Researcher: The target is a C-type lectin domain protein from sea urchins (Euechinoidea), and the binder is a 70-residue minibinder.

Target: MASYLTFVVLFSVVALHTNKVAGQFYIGTQCSCPTFWTGYGNYCYRYFNDVKTWLEAEFYCRTFGAGGCMGQTGQAHLVSIHSQDENDFLFSYFDTVRNKLPPAIGPIRDERLWLGLTDKKQEGFWTWSDGTNLDYANWRAGEPNNNGGNEDYAQMSVEINHEGLWFDMTDAHGDYIVHYICKMAR

Starting design: MDYELTEEEEEAGKERMEELKEEYKEENGDDVDDEDDEYDFMDYLFDAMLEDGRFSPPQIPYFLMYLRRR

A model of the two together, with the target as the first chain:
């Protein structure tokens, strides 16, 4: 693992120094994500292991903001997801970094991840908190179902047979441990 | 990385938040702290505090959480 990654990086560096690969890498031209943030595509993401309600998580994310090298303005938000590739990245990222609990002491089943998706502003009309278009969805079949009439926020599951699928849930912790990822422009 | 507030900035932000909460209630009713309306209210407060110009984006959520606890 580390040796393969080191070999790939070394190969790329060698290619840079041959004058024939000057356009192959934009070293120093892409904005680096701040410390503790993980880059994917044009965005930076950061997992937080503390448990928050959806509202607490969304407004905590907004304490972080883009001051990127491209002059972008705006705040971080709970993650929005716009493709299957982004969904797979977030699932893998979340599944890798989360702490697995010892066997449940009570009804706790699995950890879940808040998504920045809500229909709180208009029932049945889901929007991303970052204001981006809803152009991709990965709802479990039959979701969102607004079970009980108060499931206004989306979560991603890591449960077996529901990996990466979305559910609508209340803004209560309930029987799940819900973590979050903040997303901001790179 | 993290924001820091002077005592003066903290007092100004708290005063502005209380003023904005009162203004929102006058336009929208006294149930502004109800969970069903809380997101719209906090979103409104965030934008209004940002437009004020005295507060940076990292400082504003601190004031929002202050009001939520009260």
């Amino acid at each position: 693992m580390a040796s393969y990654l080191t070999f790939v990086v070394l190969f790329s560096v060698v290619a840079l120094h041959t004058n024939k690969v000057a356009g192959q890498f934009y070293i120093g031209t892409q904005c680096s994500c701040p410390t503790f943030w993980t880059g994917y595509g044009n965005y930076c993401y950061r997992y937080f292991n503390d448990v928050k309600t959806w509202l607490e998580a969304e407004f905590y994310c907004r304490t972080f903001g883009a001051g990127g090298c491209m002059g972008q303005t705006g705040q971080a938000h709970l993650v929005s997801i716009h493709s299957q590739d982004e969904n797979d990245f977030l699932f893998s990222y979340f599944d890798t970094v989360r702490n697995k609990l010892p066997p449940a002491i009570g009804p706790i089943r699995d950890e879940r991840l808040w998504l920045g998706l809500t229909d709180k502003k208009q029932e049945g009309f889901w929007t991303w908190s970052d204001g981006t278009n809803l152009d991709y969805a990965n709802w479990r079949a039959g979701e969102p179902n607004n079970n009980g009439g108060n499931e206004d926020y989306a979560q991603m599951s890591v449960e077996i047979n529901h990996e990466g699928l979305w559910f609508d849930m209340t803004d209560a912790h309930g029987d799940y441990i819900v973590h979050y990822i903040c997303k901001m422009a790179r | 990385m993290d924001y820091e507030l002077t005592e003066e900035e903290e007092e100004a932000g708290k005063e502005r938040m209380e003023e904005l909460k009162e203004e929102y209630k006058e336009e929208n009713g006294d149930d502004v702290d109800d969970e069903d309306d809380e997101y719209d209210f906090m979103d409104y407060l965030f934008d209004a505090m940002l437009e004020d110009g005295r507060f940076s984006p990292p400082q504003i959520p601190y004031f929002l959480m202050y009001l939520r606890r009260r």

How does the starting design sit on the target?

Modeller: It has no reliable placement, so its contacts cannot be assigned. All structures and effects on binding here are computed, not measured.

Researcher: Each round builds on the best design so far. What does F46M+L50Q do in the binder's second helix?

Modeller: It is predicted to weaken binding. An aromatic ring gives way to a flexible chain, and a leucine to a polar amide. The binder's position stays uncertain, so contacts cannot explain the loss.

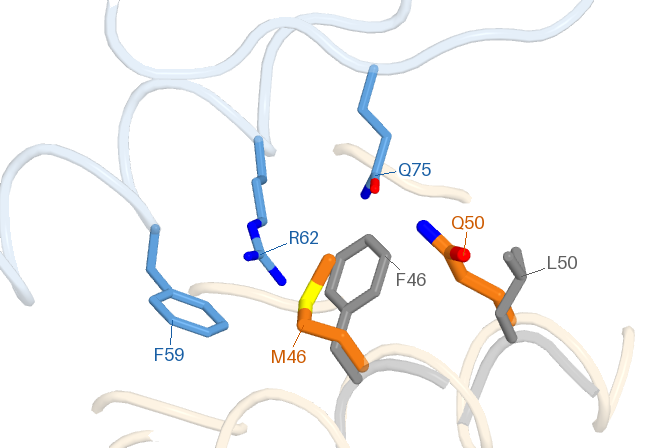
F46M+L50Q is shown with target F59, R62 and Q75, with old side chains in gray, new ones in orange and target residues in blue. In every panel, a dashed line is a polar contact in that particular model; the text follows the consensus of the predictions, so the two can differ.

Researcher: And F46V+P61S, which also reaches into the third helix?

Modeller: Predicted binding is reduced. Position 46 shrinks and a rigid proline becomes a small polar serine, but no dependable pose emerges.

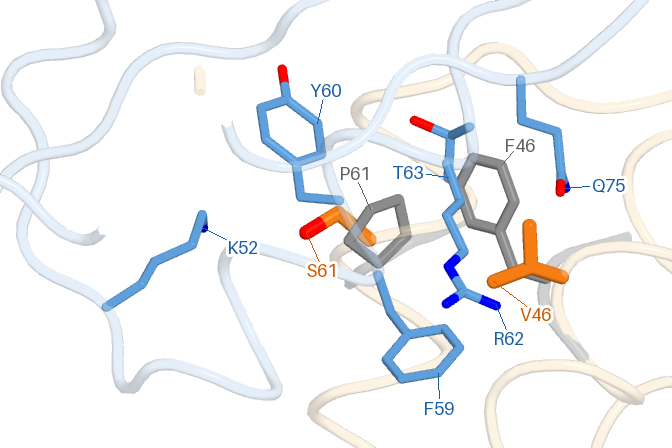
F46V+P61S is shown with target residues including F59, R62 and T63, the old binder overlaid on the new pose.

Researcher: What if F46V comes with a change at the binder's N-terminus, as M1F+F46V?

Modeller: That also ranks lower, again without a settled pose. All three losses remove binder F46, which suggests its ring matters, though none isolates it.

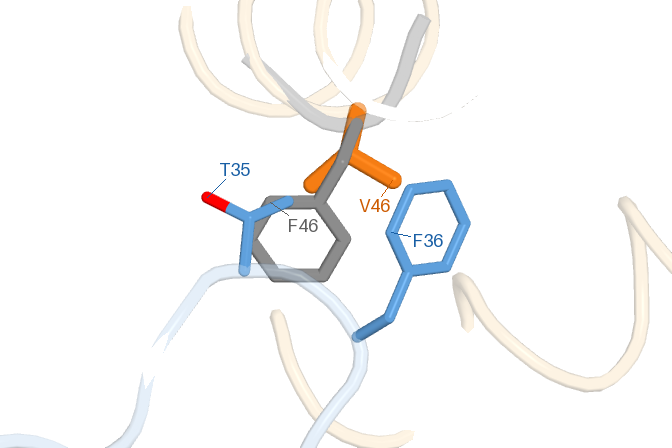
F46V appears with target T35 and F36, the old binder overlaid on the new pose.

Researcher: What about E35Q+E38R in the second helix?

Modeller: Predicted binding is essentially unchanged. Removing two negative charges and adding a positive one leaves the placement unresolved, and the starting design stays.

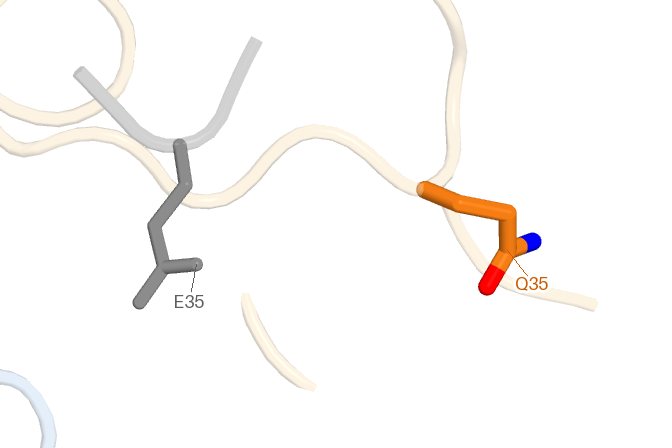
E35Q is shown with the old binder overlaid on the new pose and no target residue close enough to draw.

Researcher: How does E35D+R68Q fare?

Modeller: It ranks about level with the start and is not kept. The shorter D35 does make a backbone hydrogen bond to target K120, while Q68, in the third helix, finds no lasting partner on the target.

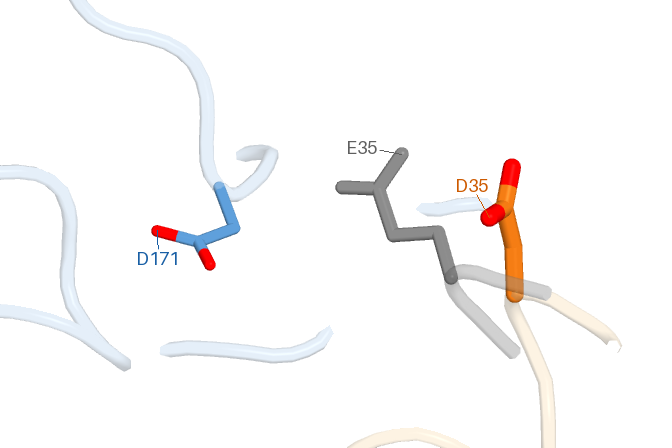
E35D is shown with target D171.

Researcher: And F46D+L50F?

Modeller: Predicted affinity decreases. There is no trustworthy pose to interpret, but a ring at binder position 50 apparently cannot make up for turning F46 into an acid.

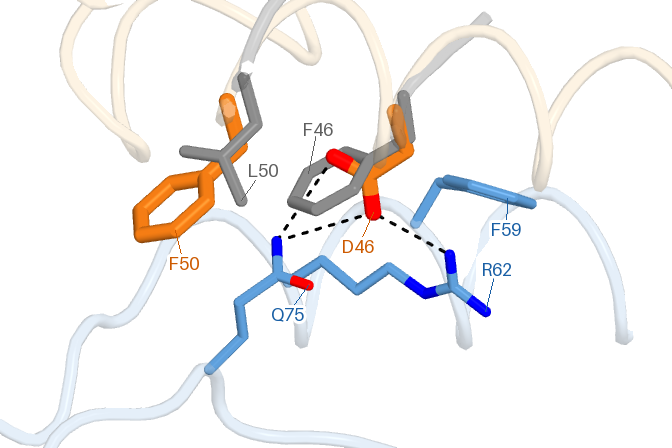
F46D+L50F appears with target F59, R62 and Q75.

Researcher: What happens with M42F+R69N?

Modeller: It is predicted to strengthen binding and becomes the best design so far. The binder now has a defined pose, with F42 in its second helix resting against F59 on a target helix. N69, in the third helix, makes no persistent contact. A rigid aromatic ring plausibly fits against F59 better than flexible methionine, although the two changes are not tested separately.

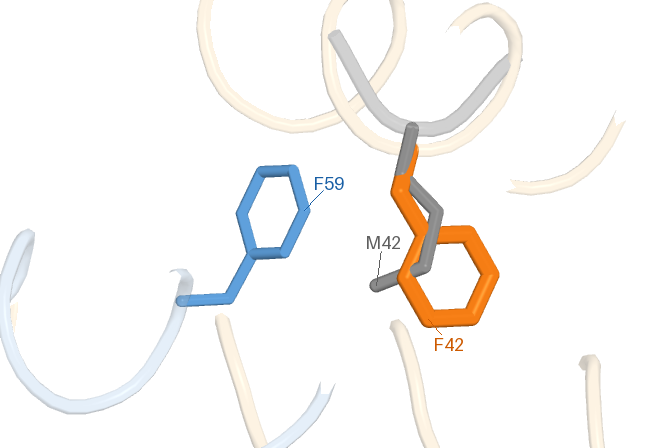
M42F is shown with target F59.

Researcher: With M42F+R69N carried forward, what does E38T+D40Y do?

Modeller: It is computed to be unfavorable. Beforehand, binder E38 lies against target L55, and binder D40 forms a salt bridge with K121 in a target loop. Afterwards the pose is uncertain. Tyrosine cannot keep that charge pairing, and the shorter threonine may not reach L55.

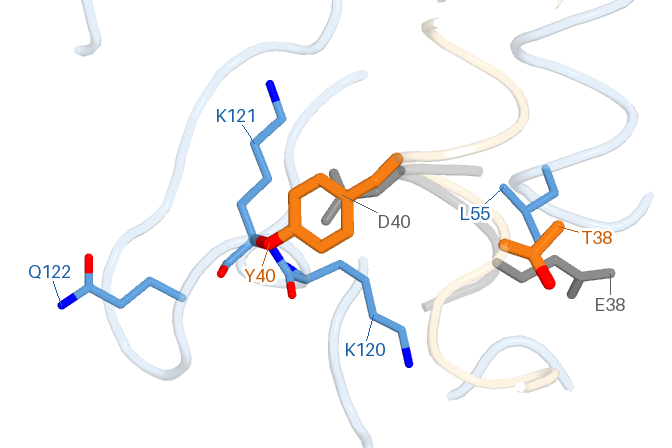
E38T+D40Y appears with target L55, K120, K121 and Q122.

Researcher: What about L64Y+R68K, both in the third helix?

Modeller: Predicted affinity decreases sharply. Binder L64 packs against target F59 and binder R68 pairs with target E56, but the variant loses its defined placement. Tyrosine may be too bulky there, and lysine keeps the charge with a different reach and shape.

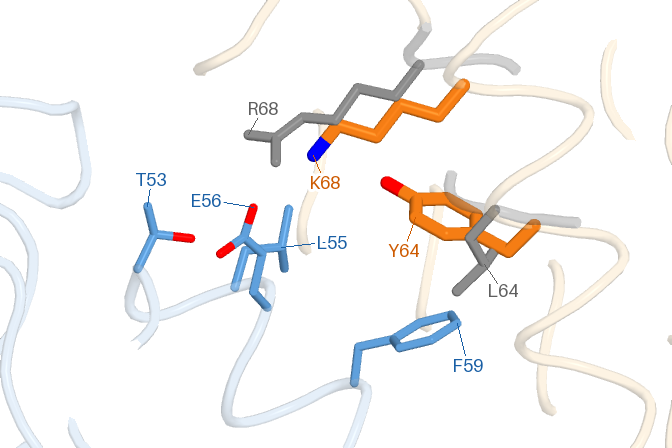
L64Y+R68K is shown with target T53, L55, E56 and F59.

Researcher: And P61K+R68E?

Modeller: It ranks far lower, with no reliable pose. Binder P61, which rests on target T63, becomes long and charged, while position 68 now offers an acid to target E56. Repulsion is a reasonable guess, but either change could be responsible.

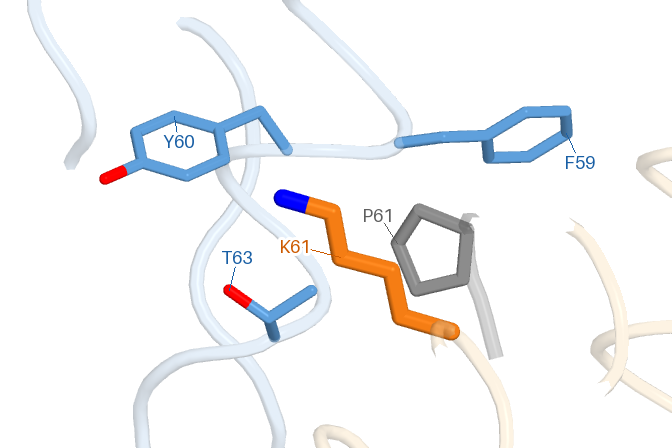
P61K appears with target F59, Y60 and T63.

Researcher: How does L64V+R68K compare with the best design so far?

Modeller: Predicted binding is greatly reduced, and the contacts with target F59 and E56 can no longer be assigned. Valine is shorter than leucine and less suited to a helix. Position 64 may need a close fit, but R68K accompanies both L64V and L64Y and could contribute to both losses.

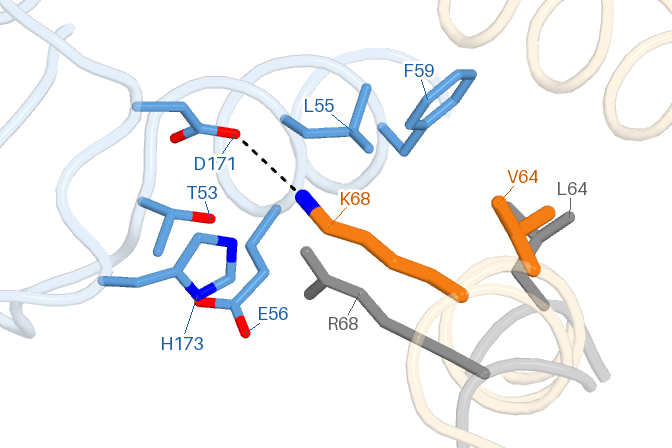
L64V+R68K is shown with target residues including L55, E56 and F59.

Researcher: What does P57L+L64D do in that same helix?

Modeller: It is predicted to weaken binding greatly. Binder P57 sits against target T63 and binder L64 against target F59; with both replaced, the placement is unclear. Burying an aspartate against a phenyl ring is probably costly, and losing the proline may add to that.

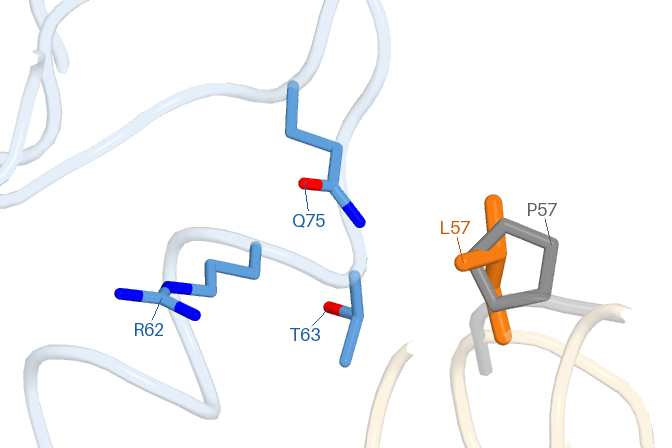
P57L appears with target R62, T63 and Q75.

Researcher: And Y3A+P61N?

Modeller: Predicted affinity increases substantially, making this the best design so far. Position 3, in a binder loop, has no stable target contact before or after. N61 lies against target T63, as the proline does. The new contacts are elsewhere: binder P58 now meets T63, and binder R68 meets target L55. Replacing proline may let the third helix settle more closely. However, the variants with serine or lysine at 61 rank lower, each with another change, so proline removal is no guarantee, and Y3A may contribute.

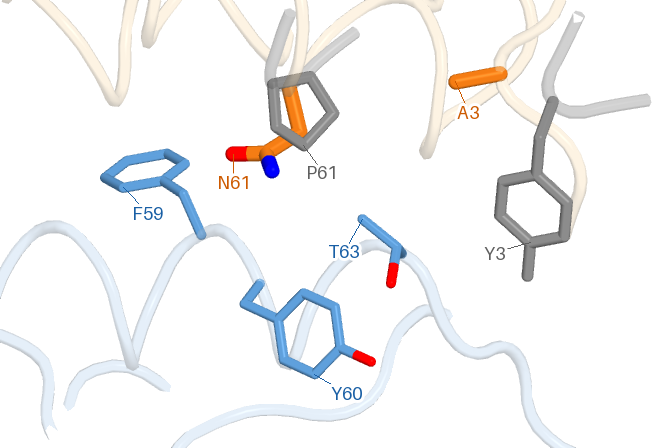
Y3A+P61N is shown with target F59, Y60 and T63.

Researcher: With those changes also kept, what about F46V+L64R?

Modeller: It is computed to be strongly unfavorable. Binder F46 spans target F59, R62 and Q75, and binder L64 also covers F59, whereas the variant has no dependable pose. Valine probably covers too little of that surface, and arginine brings charge to a hydrophobic contact.

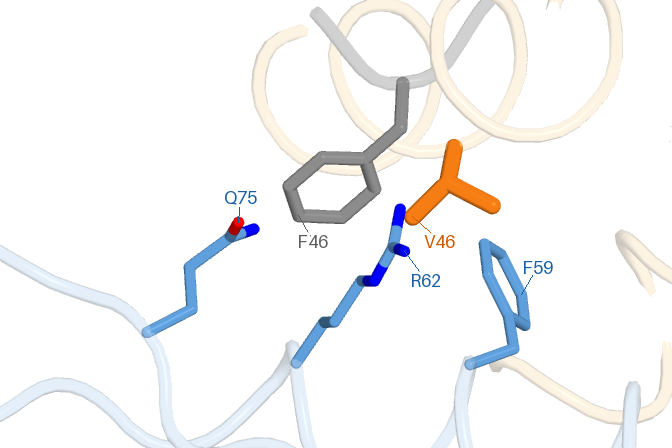
F46V appears with target F59, R62 and Q75.

Researcher: What does E9Q+M49L do, in the first and second helices?

Modeller: Predicted binding is about the same, and the pair is not kept. Neither position engages the target consistently before or after, which fits their tolerance of these mild changes.

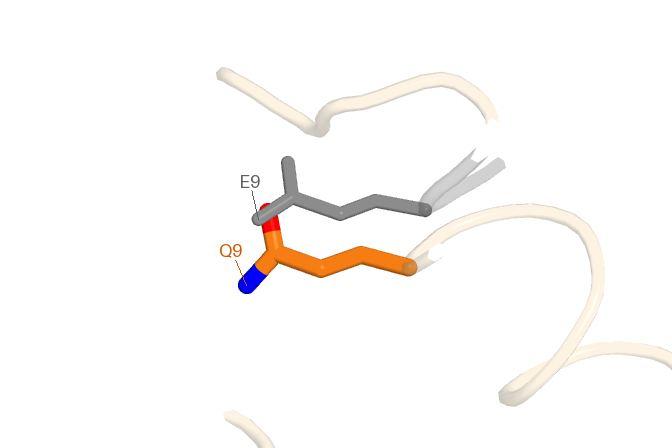
E9Q is shown with no target residue near enough to draw.

Researcher: And P58A+R68Q?

Modeller: The ranking is essentially unchanged, so the best design so far stands. Binder A58 keeps the contact with target T63. Binder Q68 only grazes target L55 and E56, giving up arginine's packing and salt bridge. That bridge therefore seems dispensable here, unless P58A compensates, which cautions against blaming the earlier losses on its removal alone.

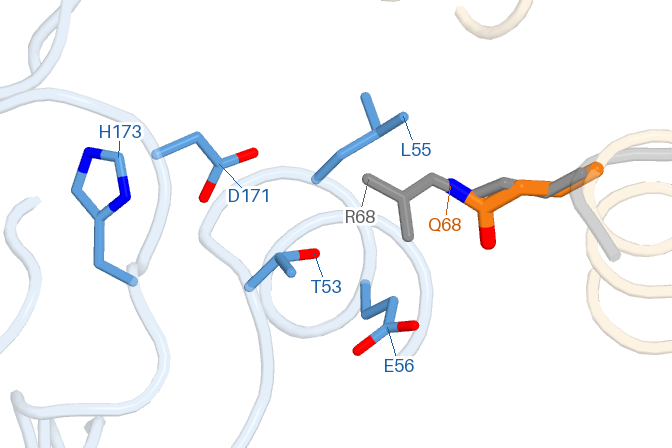
R68Q appears with target residues including L55 and E56.

Researcher: Which design is best overall?

Modeller: The one carrying Y3A+M42F+P61N+R69N. It ranks far higher than the start and has a confidently predicted interface.

Final design: MDAELTEEEEEAGKERMEELKEEYKEENGDDVDDEDDEYDFFDYLFDAMLEDGRFSPPQINYFLMYLRNR

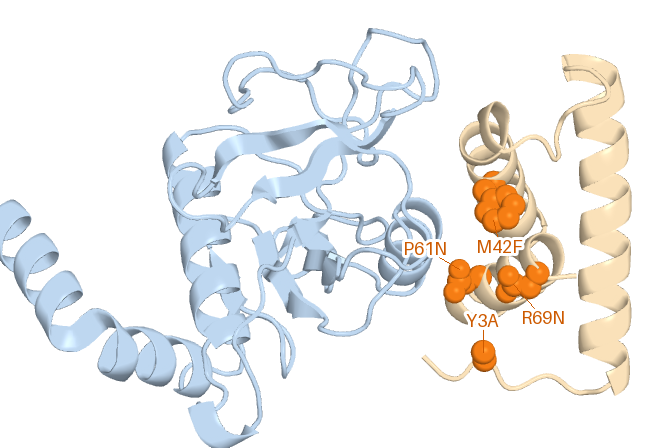
The final complex is shown with the target in pale blue, the binder in pale orange and side chains that differ from the start as orange spheres.

Researcher: What does this target want from a binder?

Modeller: The predictions favor hydrophobic cover over target L55 and F59, with aromatic rings at binder positions 42 and 46 and leucine at 64. Binder Y39, never varied, also lies across this patch and reaches target W54, T118, K120 and K121.

Beside the patch, they favor acids facing the target's basic residues: binder D36 pairs with K120, D43 pairs with R62 and K121, and D40 rests against K121. Binder P57, P58 and N61 gather around target T63, where compact side chains seem to fit. Binder R68 meets target L55 and E56, though glutamine is tolerated there alongside alanine at 58.

Since the changes come in pairs, these preferences are inferences. With that caution, the predictions argue against replacing binder F46 or L64, trading E38 and D40 together for uncharged residues, or pointing an acid at target E56.